# Mutating a nanobody against a DUF721 domain-containing protein

The target is a DUF721 domain-containing protein from the unclassified Parcubacteria group.

Target sequence: MAWIDINKILKSVKSRPQIKDKLKEQIIKKYLQKKRGIRDIVFRKGTLKIKVESTGLFQELFLNKENFRKEINDYLKEDTVEEVVLKRG

Starting nanobody, numbered sequentially along the chain: QVQLVESGGGLVQAGGSLRLSCAASGSTSSIYAVGWYRQAPGKERELVAAINIKSGSTYYADSVKGRFTISRDNAKNTVYLQMNSLKPEDTAVYYCAAYPSGKRASYWGQGTQVTVSS

Backbone model:
């Protein structure tokens, strides 16, 4: 099965930045669907906002936020996420 | 590769103040977050406060909000915990922990005792 190159898809949608962000958001959601306690995932203009259900997970992600950002960008194979914002929910 | 040394602990009366320091040495350029933990006898270690070294964003446990302030001096590779309005419940060994980019492990200091008498 051929790997879908996100960069080729994004280049084809170059005139609509909101559509590019929404597509990236959906890919990030698919990656994060395996992780418990993360909800309300929104990605726009380099910023990934997530809601975190528990204090323990919030603390873990706060202390490991840069590694989490890099993990997501490694999945995307580009430096798409520039900032992660955590909310308790 | 990174060594952390806590200082500033001691005995203080309730209502008093202490300032803890966490001095880092070694290969510190990869450190992006520092947390202060405490552990009282018979209790689990808990995160009290944390700071993102680059952005300055902070986190506080509900039990210390408004009383404790975490801060950094990047030029000195030191993170501080200012503890005001201390209560006997704050009595614990306080540890700092540093979180590097690209590694799963964290670095820990040896701890400093804080004792708050009533």
């Amino acid at each position: 099965m051929a790997w879908i190159d996100i960069n080729k898809i994004l280049k084809s949608v170059k005139s609509r930045p909101q559509i590019k962000d929404k597509l990236k958001e959906q890919i990030i959601k698919k990656y994060l669907q395996k992780k418990r306690g993360i909800r309300d995932i929104v990605f726009r203009k380099g910023t990934l906002k997530i809601k975190v259900e528990s204090t323990g997970l919030f603390q873990e992600l706060f202390l490991n936020k840069e590694n989490f950002r890099k993990e997501i960008n490694d999945y995307l194979k580009e430096d798409t996420v520039e900032e992660v914002v955590l909310k308790r929910g | 590769q990174v060594q952390l040394v806590e200082s500033g602990g001691g005995l203080v009366q309730a209502g008093g103040s202490l300032r803890l320091s966490c001095a880092a040495s070694g290969s510190t350029s990869s450190i992006y977050a520092v947390g202060w933990y405490r552990q009282a006898p018979g209790k689990e270690r808990e995160l009290v406060a944390a700071i993102n070294i680059k952005s300055g964003s902070t986190y506080y446990a509900d039990s210390v909000k408004g009383r404790f302030t975490i801060s950094r001096d990047n030029a000195k590779n030191t993170v501080y915990l200012q503890m005001n309005s201390l209560k006997p419940e704050d009595t614990a060994v306080y540890y700092c922990a540093a979180y590097p980019s690209g590694k799963r492990a964290s670095y820990w200091g040896q701890g400093t005792q804080v004792t708050v008498s009533s």

All structures and effects described here are computed predictions, not measurements, and real binding may differ.

## N52K

The binder's N52, in CDR2, grazes the target's F62 and K65. The predicted consequence of N52K for complex formation is a large loss. The model cannot place the mutant with confidence, perhaps because a long, positive lysine is unwelcome near the target's own K65.

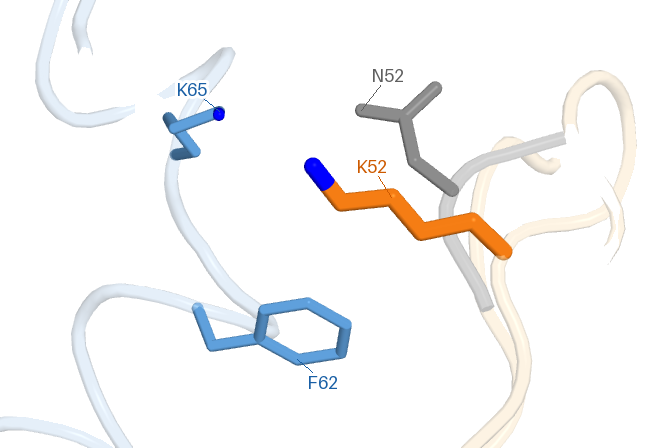
N52K beside the target's F62 and K65, with the old side chain gray, the new one orange and target residues blue. The close-ups each come from a single predicted structure, whose polar contacts are dashed; the text counts only contacts that most of the models share.

## K103R

In CDR3, K103 hydrogen bonds through its backbone to the target's N67. With K103R, the binder is predicted to bind about as strongly as the parent sequence. The backbone bond survives, and the neighboring R104 gains a salt bridge to the target's E71, without a net benefit. We keep K103.

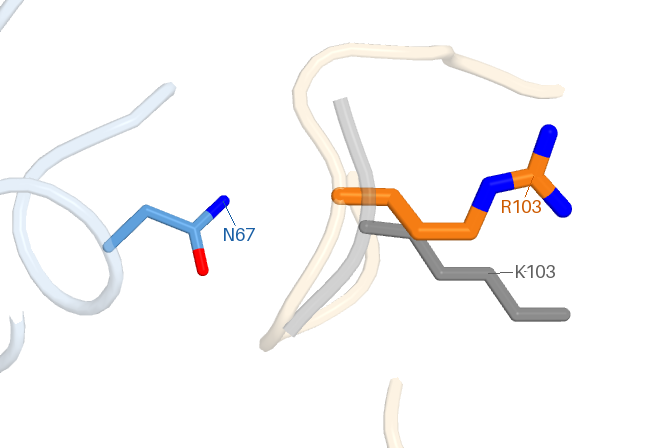
K103R with the target's N67.

## Y32F+Y99L

Y32, in CDR1, lies against the target's L63, N64, E66 and N67, hydrogen bonding to N67 and the L63 backbone. Y99, in CDR3, rests on L63. What Y32F+Y99L does to predicted binding is reduce it sharply. No reliable complex emerges. One mutation removes a hydroxyl and the other an aromatic ring, and either could be responsible.

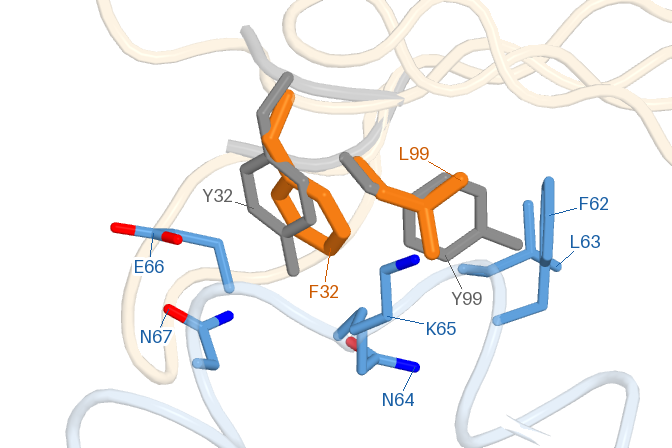
Y32F+Y99L overlaid on the parent's pose, with target residues F62 through N67.

## T58E+G102L

The binder's T58, in CDR2, only brushes the target's F62, while the backbone of G102, in CDR3, bonds to N67. The expected consequence of T58E+G102L is a large loss of binding, with no dependable placement. Glycine allows backbone shapes that leucine resists, which may matter here, though the new glutamate could also contribute.

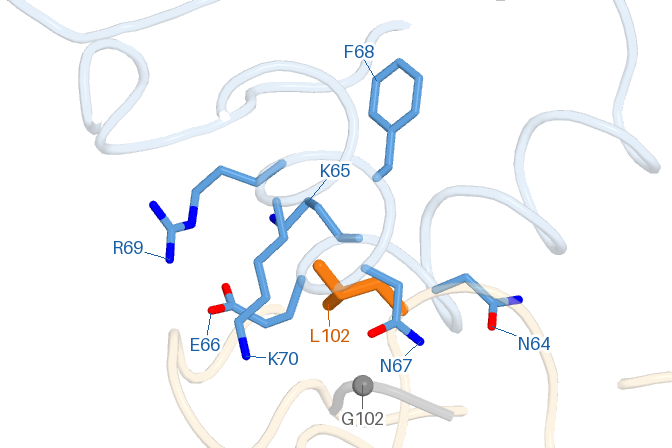
G102L overlaid on the parent's pose, with target residues N64 through K70.

## K103W

This mutation puts tryptophan at the CDR3 position whose backbone bonds to the target's N67. The mutant is predicted to bind far more weakly than the parent sequence, and its pose is uncertain. Since lysine and arginine both fit, the loop may need a flexible or positive side chain here.

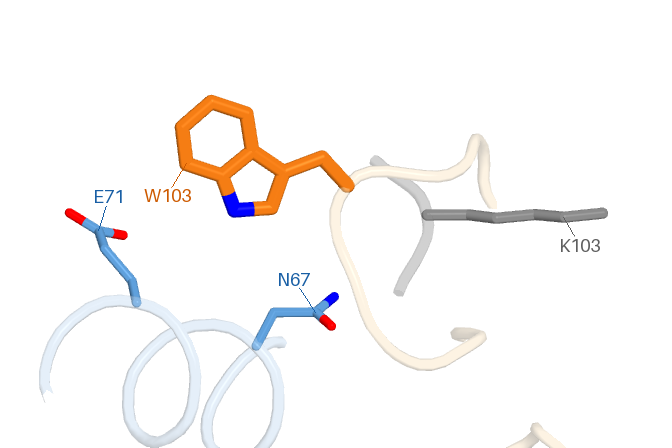
K103W overlaid on the parent's pose, with the target's N67 and E71.

## I51V+Y99A

The binder's I51, in CDR2, has marginal contact with the target's F62, and Y99 covers L63. What I51V+Y99A does to modelled binding is cut it severely. The model finds no convincing arrangement. Stripping the ring from L63 seems the likelier cause, but this pair cannot separate the two mutations.

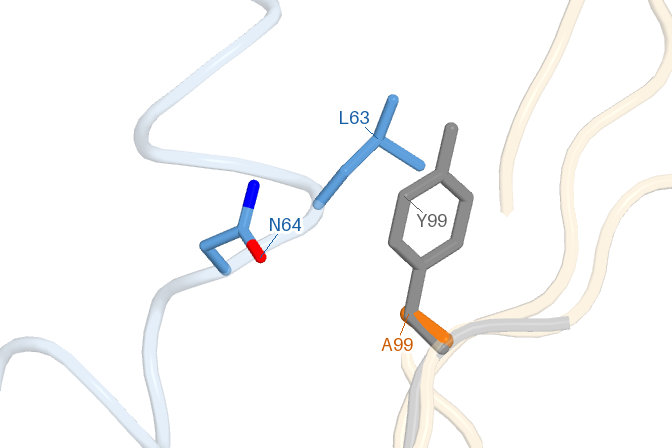
Y99A overlaid on the parent's pose, with the target's L63 and N64.

## I51F

Here I51, at the fringe of the target's F62, becomes phenylalanine. The predicted consequence for complex formation is a loss, and the binder's position becomes uncertain. Such a faint original contact explains little. Position 51 usually points into a nanobody's core, so a ring might distort CDR2.

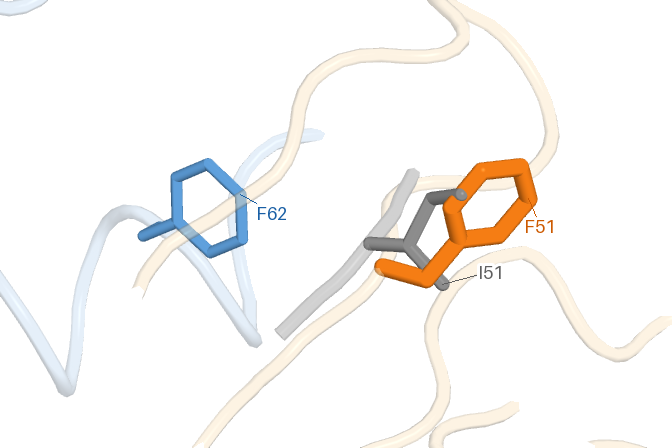
I51F near the target's F62.

## S101R

In CDR3, S101 hydrogen bonds to the target's K70. With S101R, the binder is expected to bind much more weakly than the parent sequence. It has no trustworthy pose. Arginine may crowd the loop and brings positive charge toward K70.

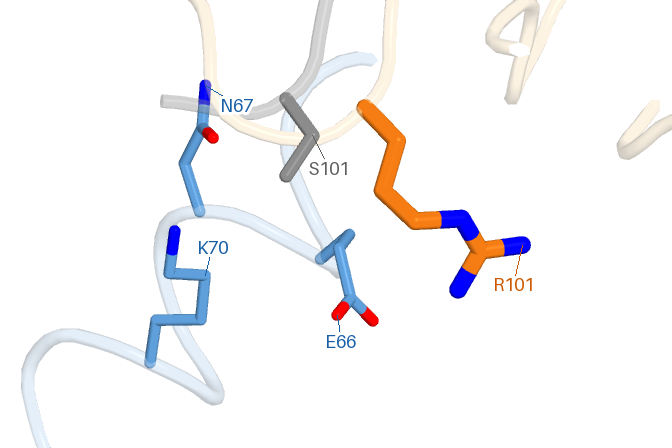
S101R with the target's E66, N67 and K70.

## S57D

The binder's S57, in CDR2, sits against the target's F62. What S57D does to predicted binding is improve it. Aspartate touches the same ring, so the contacts do not explain the gain. Its negative charge may complement the target's nearby K65, although no salt bridge appears. S57D joins the parent sequence.

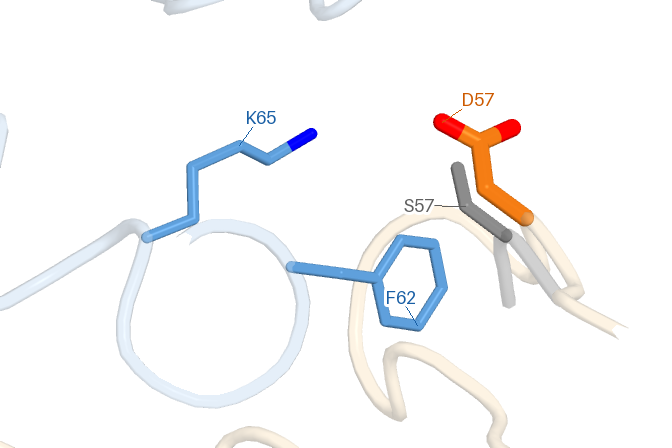
S57D with the target's F62 and K65.

## R104Y

R104, in CDR3, has no persistent contact with the target. The predicted consequence of R104Y for complex formation is a gain. Tyrosine lies against the target's N64 and N67 and hydrogen bonds to E71 and the F68 backbone. A rigid ring with a polar tip seems to suit this polar helical surface better than a mobile arginine. We carry R104Y forward.

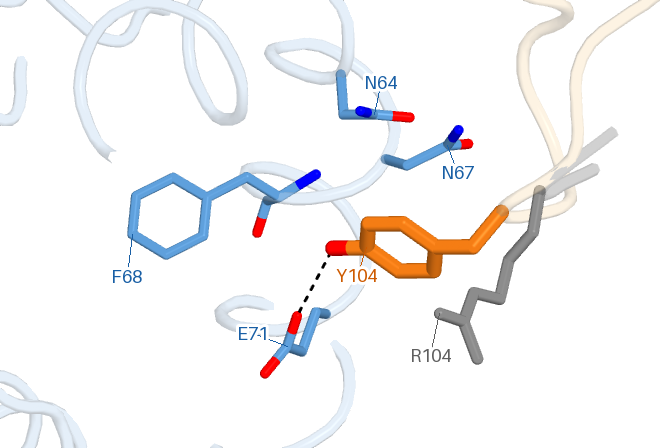
R104Y with the target's N64, N67, F68 and E71.

## S101R+Y104R

In the current parent, S101 rests against the target's E66, and Y104 reaches N64, N67, F68 and E71. With S101R+Y104R, the binder is predicted to bind far more weakly than the parent sequence.

R101 still touches E66, and the binder's Y32 regains contact with the target's L63 and N64, including the backbone bond to L63. But R104 holds nothing steadily. Arginine has already fared worse at each position separately, so both mutations probably contribute.

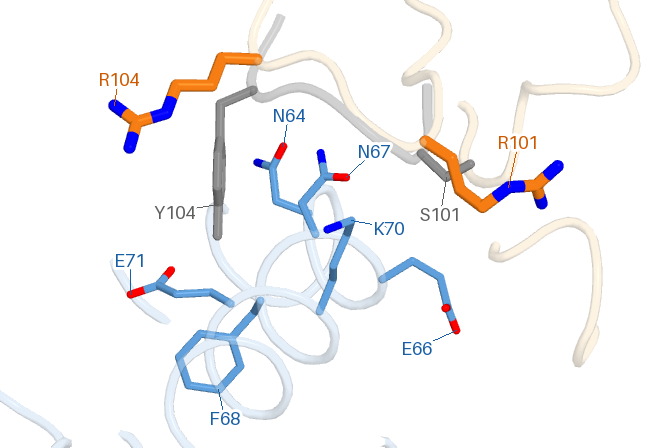
S101R+Y104R with the target's N64, E66, N67, F68, K70 and E71.

## S101H

This mutation replaces the binder's S101, next to the target's E66, with histidine. What S101H does to expected binding is reduce it. Histidine keeps the E66 contact, and the binder's Y32 picks up the target's N64 and a bond to the L63 backbone, so the contacts do not account for the loss. Taken with arginine, it suggests that position 101 prefers something small.

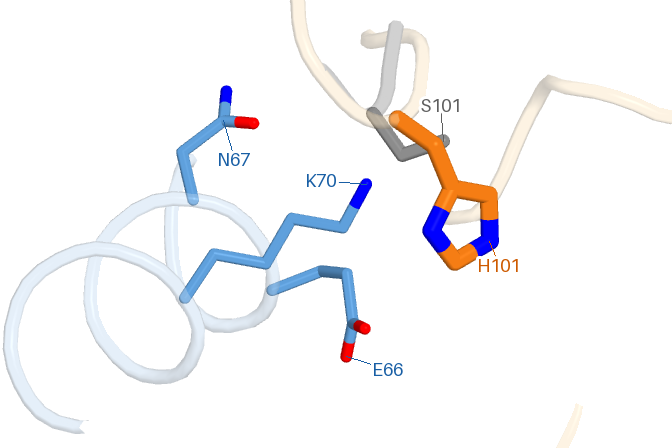
S101H with the target's E66, N67 and K70.

## Y99I

The binder's Y99, which covers the target's L63, becomes isoleucine. The predicted consequence for complex formation is a large loss, with no well-defined complex. This isolates position 99 and agrees with the earlier leucine and alanine double mutants. Hydrophobicity alone seems insufficient, and the broad ring may both cover L63 and support CDR3.

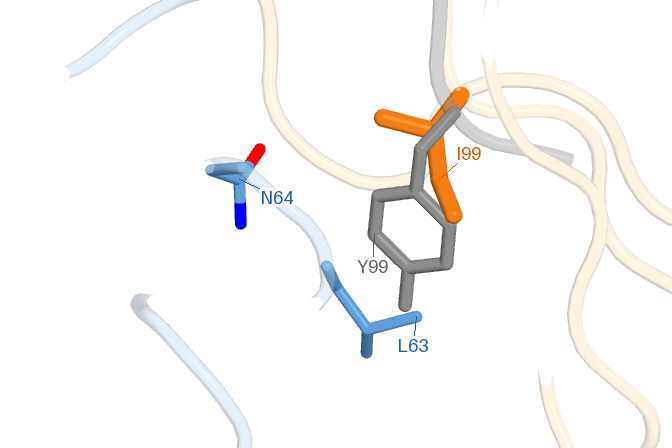
Y99I with the target's L63 and N64.

## Y99I+P100L

Alongside Y99 on the target's L63, this pair changes P100, whose backbone bonds to N67. The mutant is predicted to bind far more weakly than the parent sequence and cannot be placed reliably. Y99I does as much alone, so we learn only that P100L fails to rescue it.

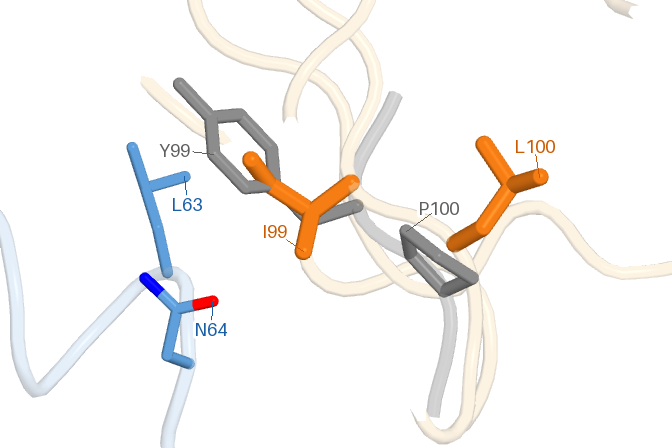
Y99I+P100L with the target's L63 and N64.

## Y32Q+A33S

In the current parent's CDR1, Y32 touches the target's E66 and A33 touches L63. What Y32Q+A33S does to predicted binding is improve it.

Q32 lies against the target's N64 and E66 and hydrogen bonds to the backbone of K65 and E66. S33 keeps the L63 contact and adds a bond to its backbone. Both side chains appear well sized to reach exposed main-chain groups, though neither can take sole credit. Both enter the parent sequence.

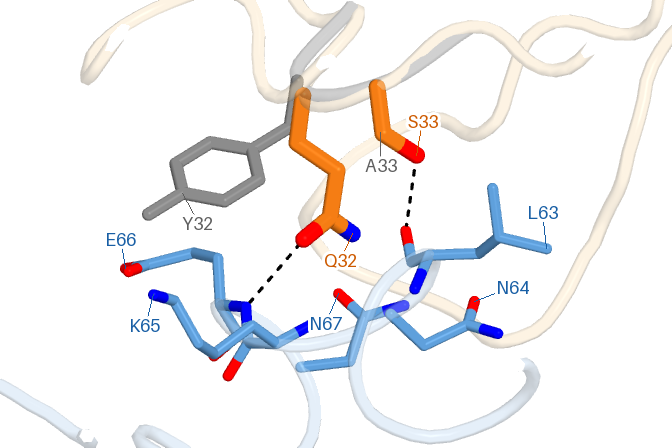
Y32Q+A33S with target residues L63 through N67.

## Q32L+S33W

The binder's Q32 bonds to the target backbone at K65 and E66, and S33 does so at L63. The expected consequence of Q32L+S33W is a large loss of binding. The model settles on no clear pose. Leucine cannot hydrogen bond through its side chain, and tryptophan probably overfills the space beside L63, but their effects are not separated.

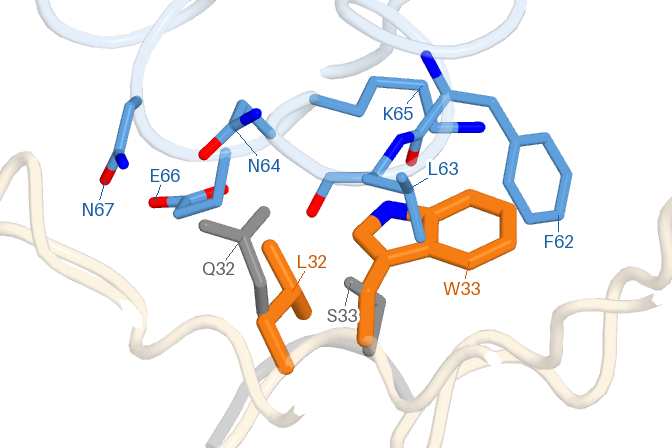
Q32L+S33W overlaid on the parent's pose, with target residues F62 through N67.

## Q32N

The binder's Q32 spans the target's N64 to E66, and Q32N shortens it by one carbon. This binder is predicted to bind more weakly than the parent sequence. N32 touches only E66, without the backbone bonds, and the binder's S101 loses its own E66 contact. The amide is unchanged, so reach is the likely problem.

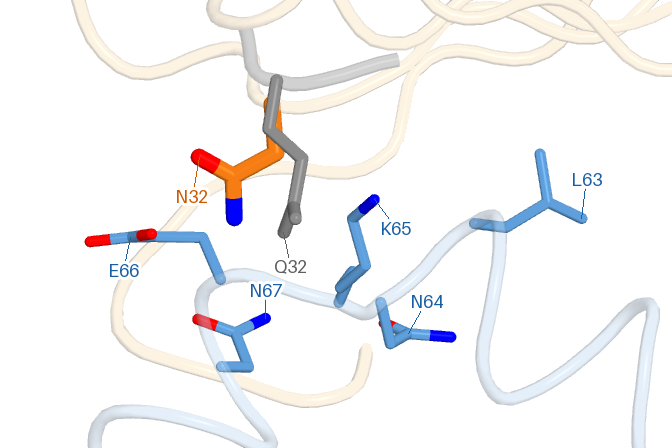
Q32N with target residues L63 through N67.

## A50M+Y59Q

In CDR2, A50 touches the target's F62, while Y59 lies across F58, Q59 and F62 and hydrogen bonds to Q59. What A50M+Y59Q does to modelled binding is reduce it greatly. No credible complex results. Methionine may crowd F62, glutamine gives up an aromatic surface, and either might be enough.

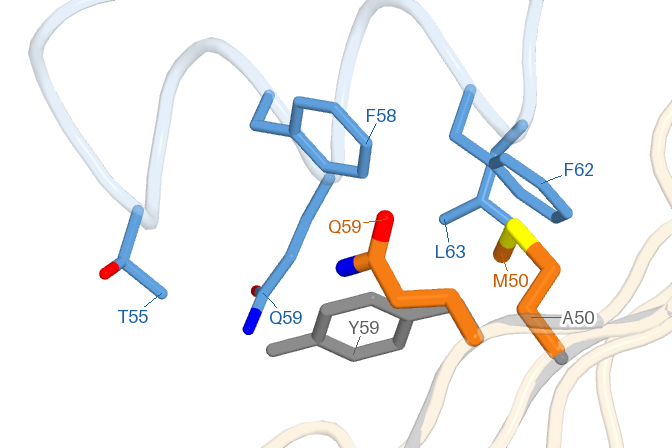
A50M+Y59Q overlaid on the parent's pose, with the target's T55, F58, Q59, F62 and L63.

## Q32N+S33L

This pair alters the binder's Q32 and S33, which bond to the target backbone at K65 and E66 and at L63, respectively. The predicted consequence for complex formation is a large loss, leaving the pose unresolved. The drop exceeds that of Q32N alone, suggesting that leucine adds harm through its bulk or its missing hydroxyl.

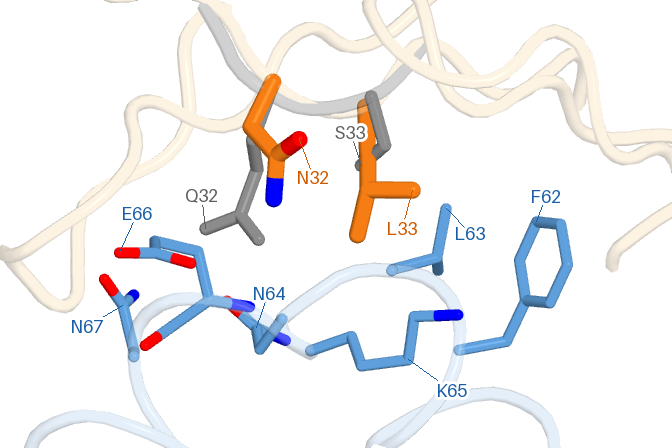
Q32N+S33L overlaid on the parent's pose, with target residues F62 through N67.

## The resulting design

The best design carries Y32Q+A33S+S57D+R104Y. It is predicted to bind far better than the starting nanobody, with moderate confidence in the modelled interface.

Final sequence: QVQLVESGGGLVQAGGSLRLSCAASGSTSSIQSVGWYRQAPGKERELVAAINIKSGDTYYADSVKGRFTISRDNAKNTVYLQMNSLKPEDTAVYYCAAYPSGKYASYWGQGTQVTVSS

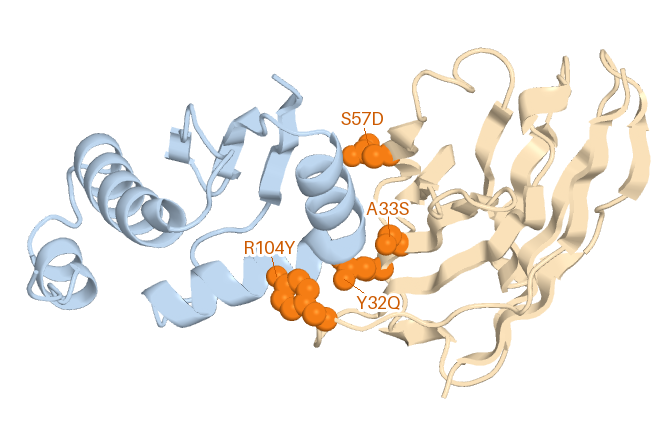
The final complex, with the target pale blue, the binder pale orange and the mutated side chains as orange spheres.

## What this target wants

The predictions favor a binder that covers the target's hydrophobic F58, F62 and L63 and hydrogen bonds along the helical stretch from L63 to E71.

On the hydrophobic side, the binder's Y99 covers L63, and the model favors keeping that tyrosine. Y59 spans F58, Q59 and F62, supported by framework L47 on Q59 and L63 and by A50 on F62, though none of these three was mutated alone. Beside F62, aspartate is preferred to serine at binder position 57.

On the polar side, the predictions favor the pairing of glutamine at binder position 32, long enough to reach the target backbone, with a small serine at 33. The backbones of the binder's P100, G102 and K103 hold the target's N67. Position 101 does best with serine, 103 accepts lysine or arginine, and 104 favors a tyrosine reaching N64, N67 and E71.

In the binder, the predictions argue against lysine at 52, isoleucine at 99, a shorter amide at 32, and added bulk at 33, 51 or 101, as well as tryptophan at 103.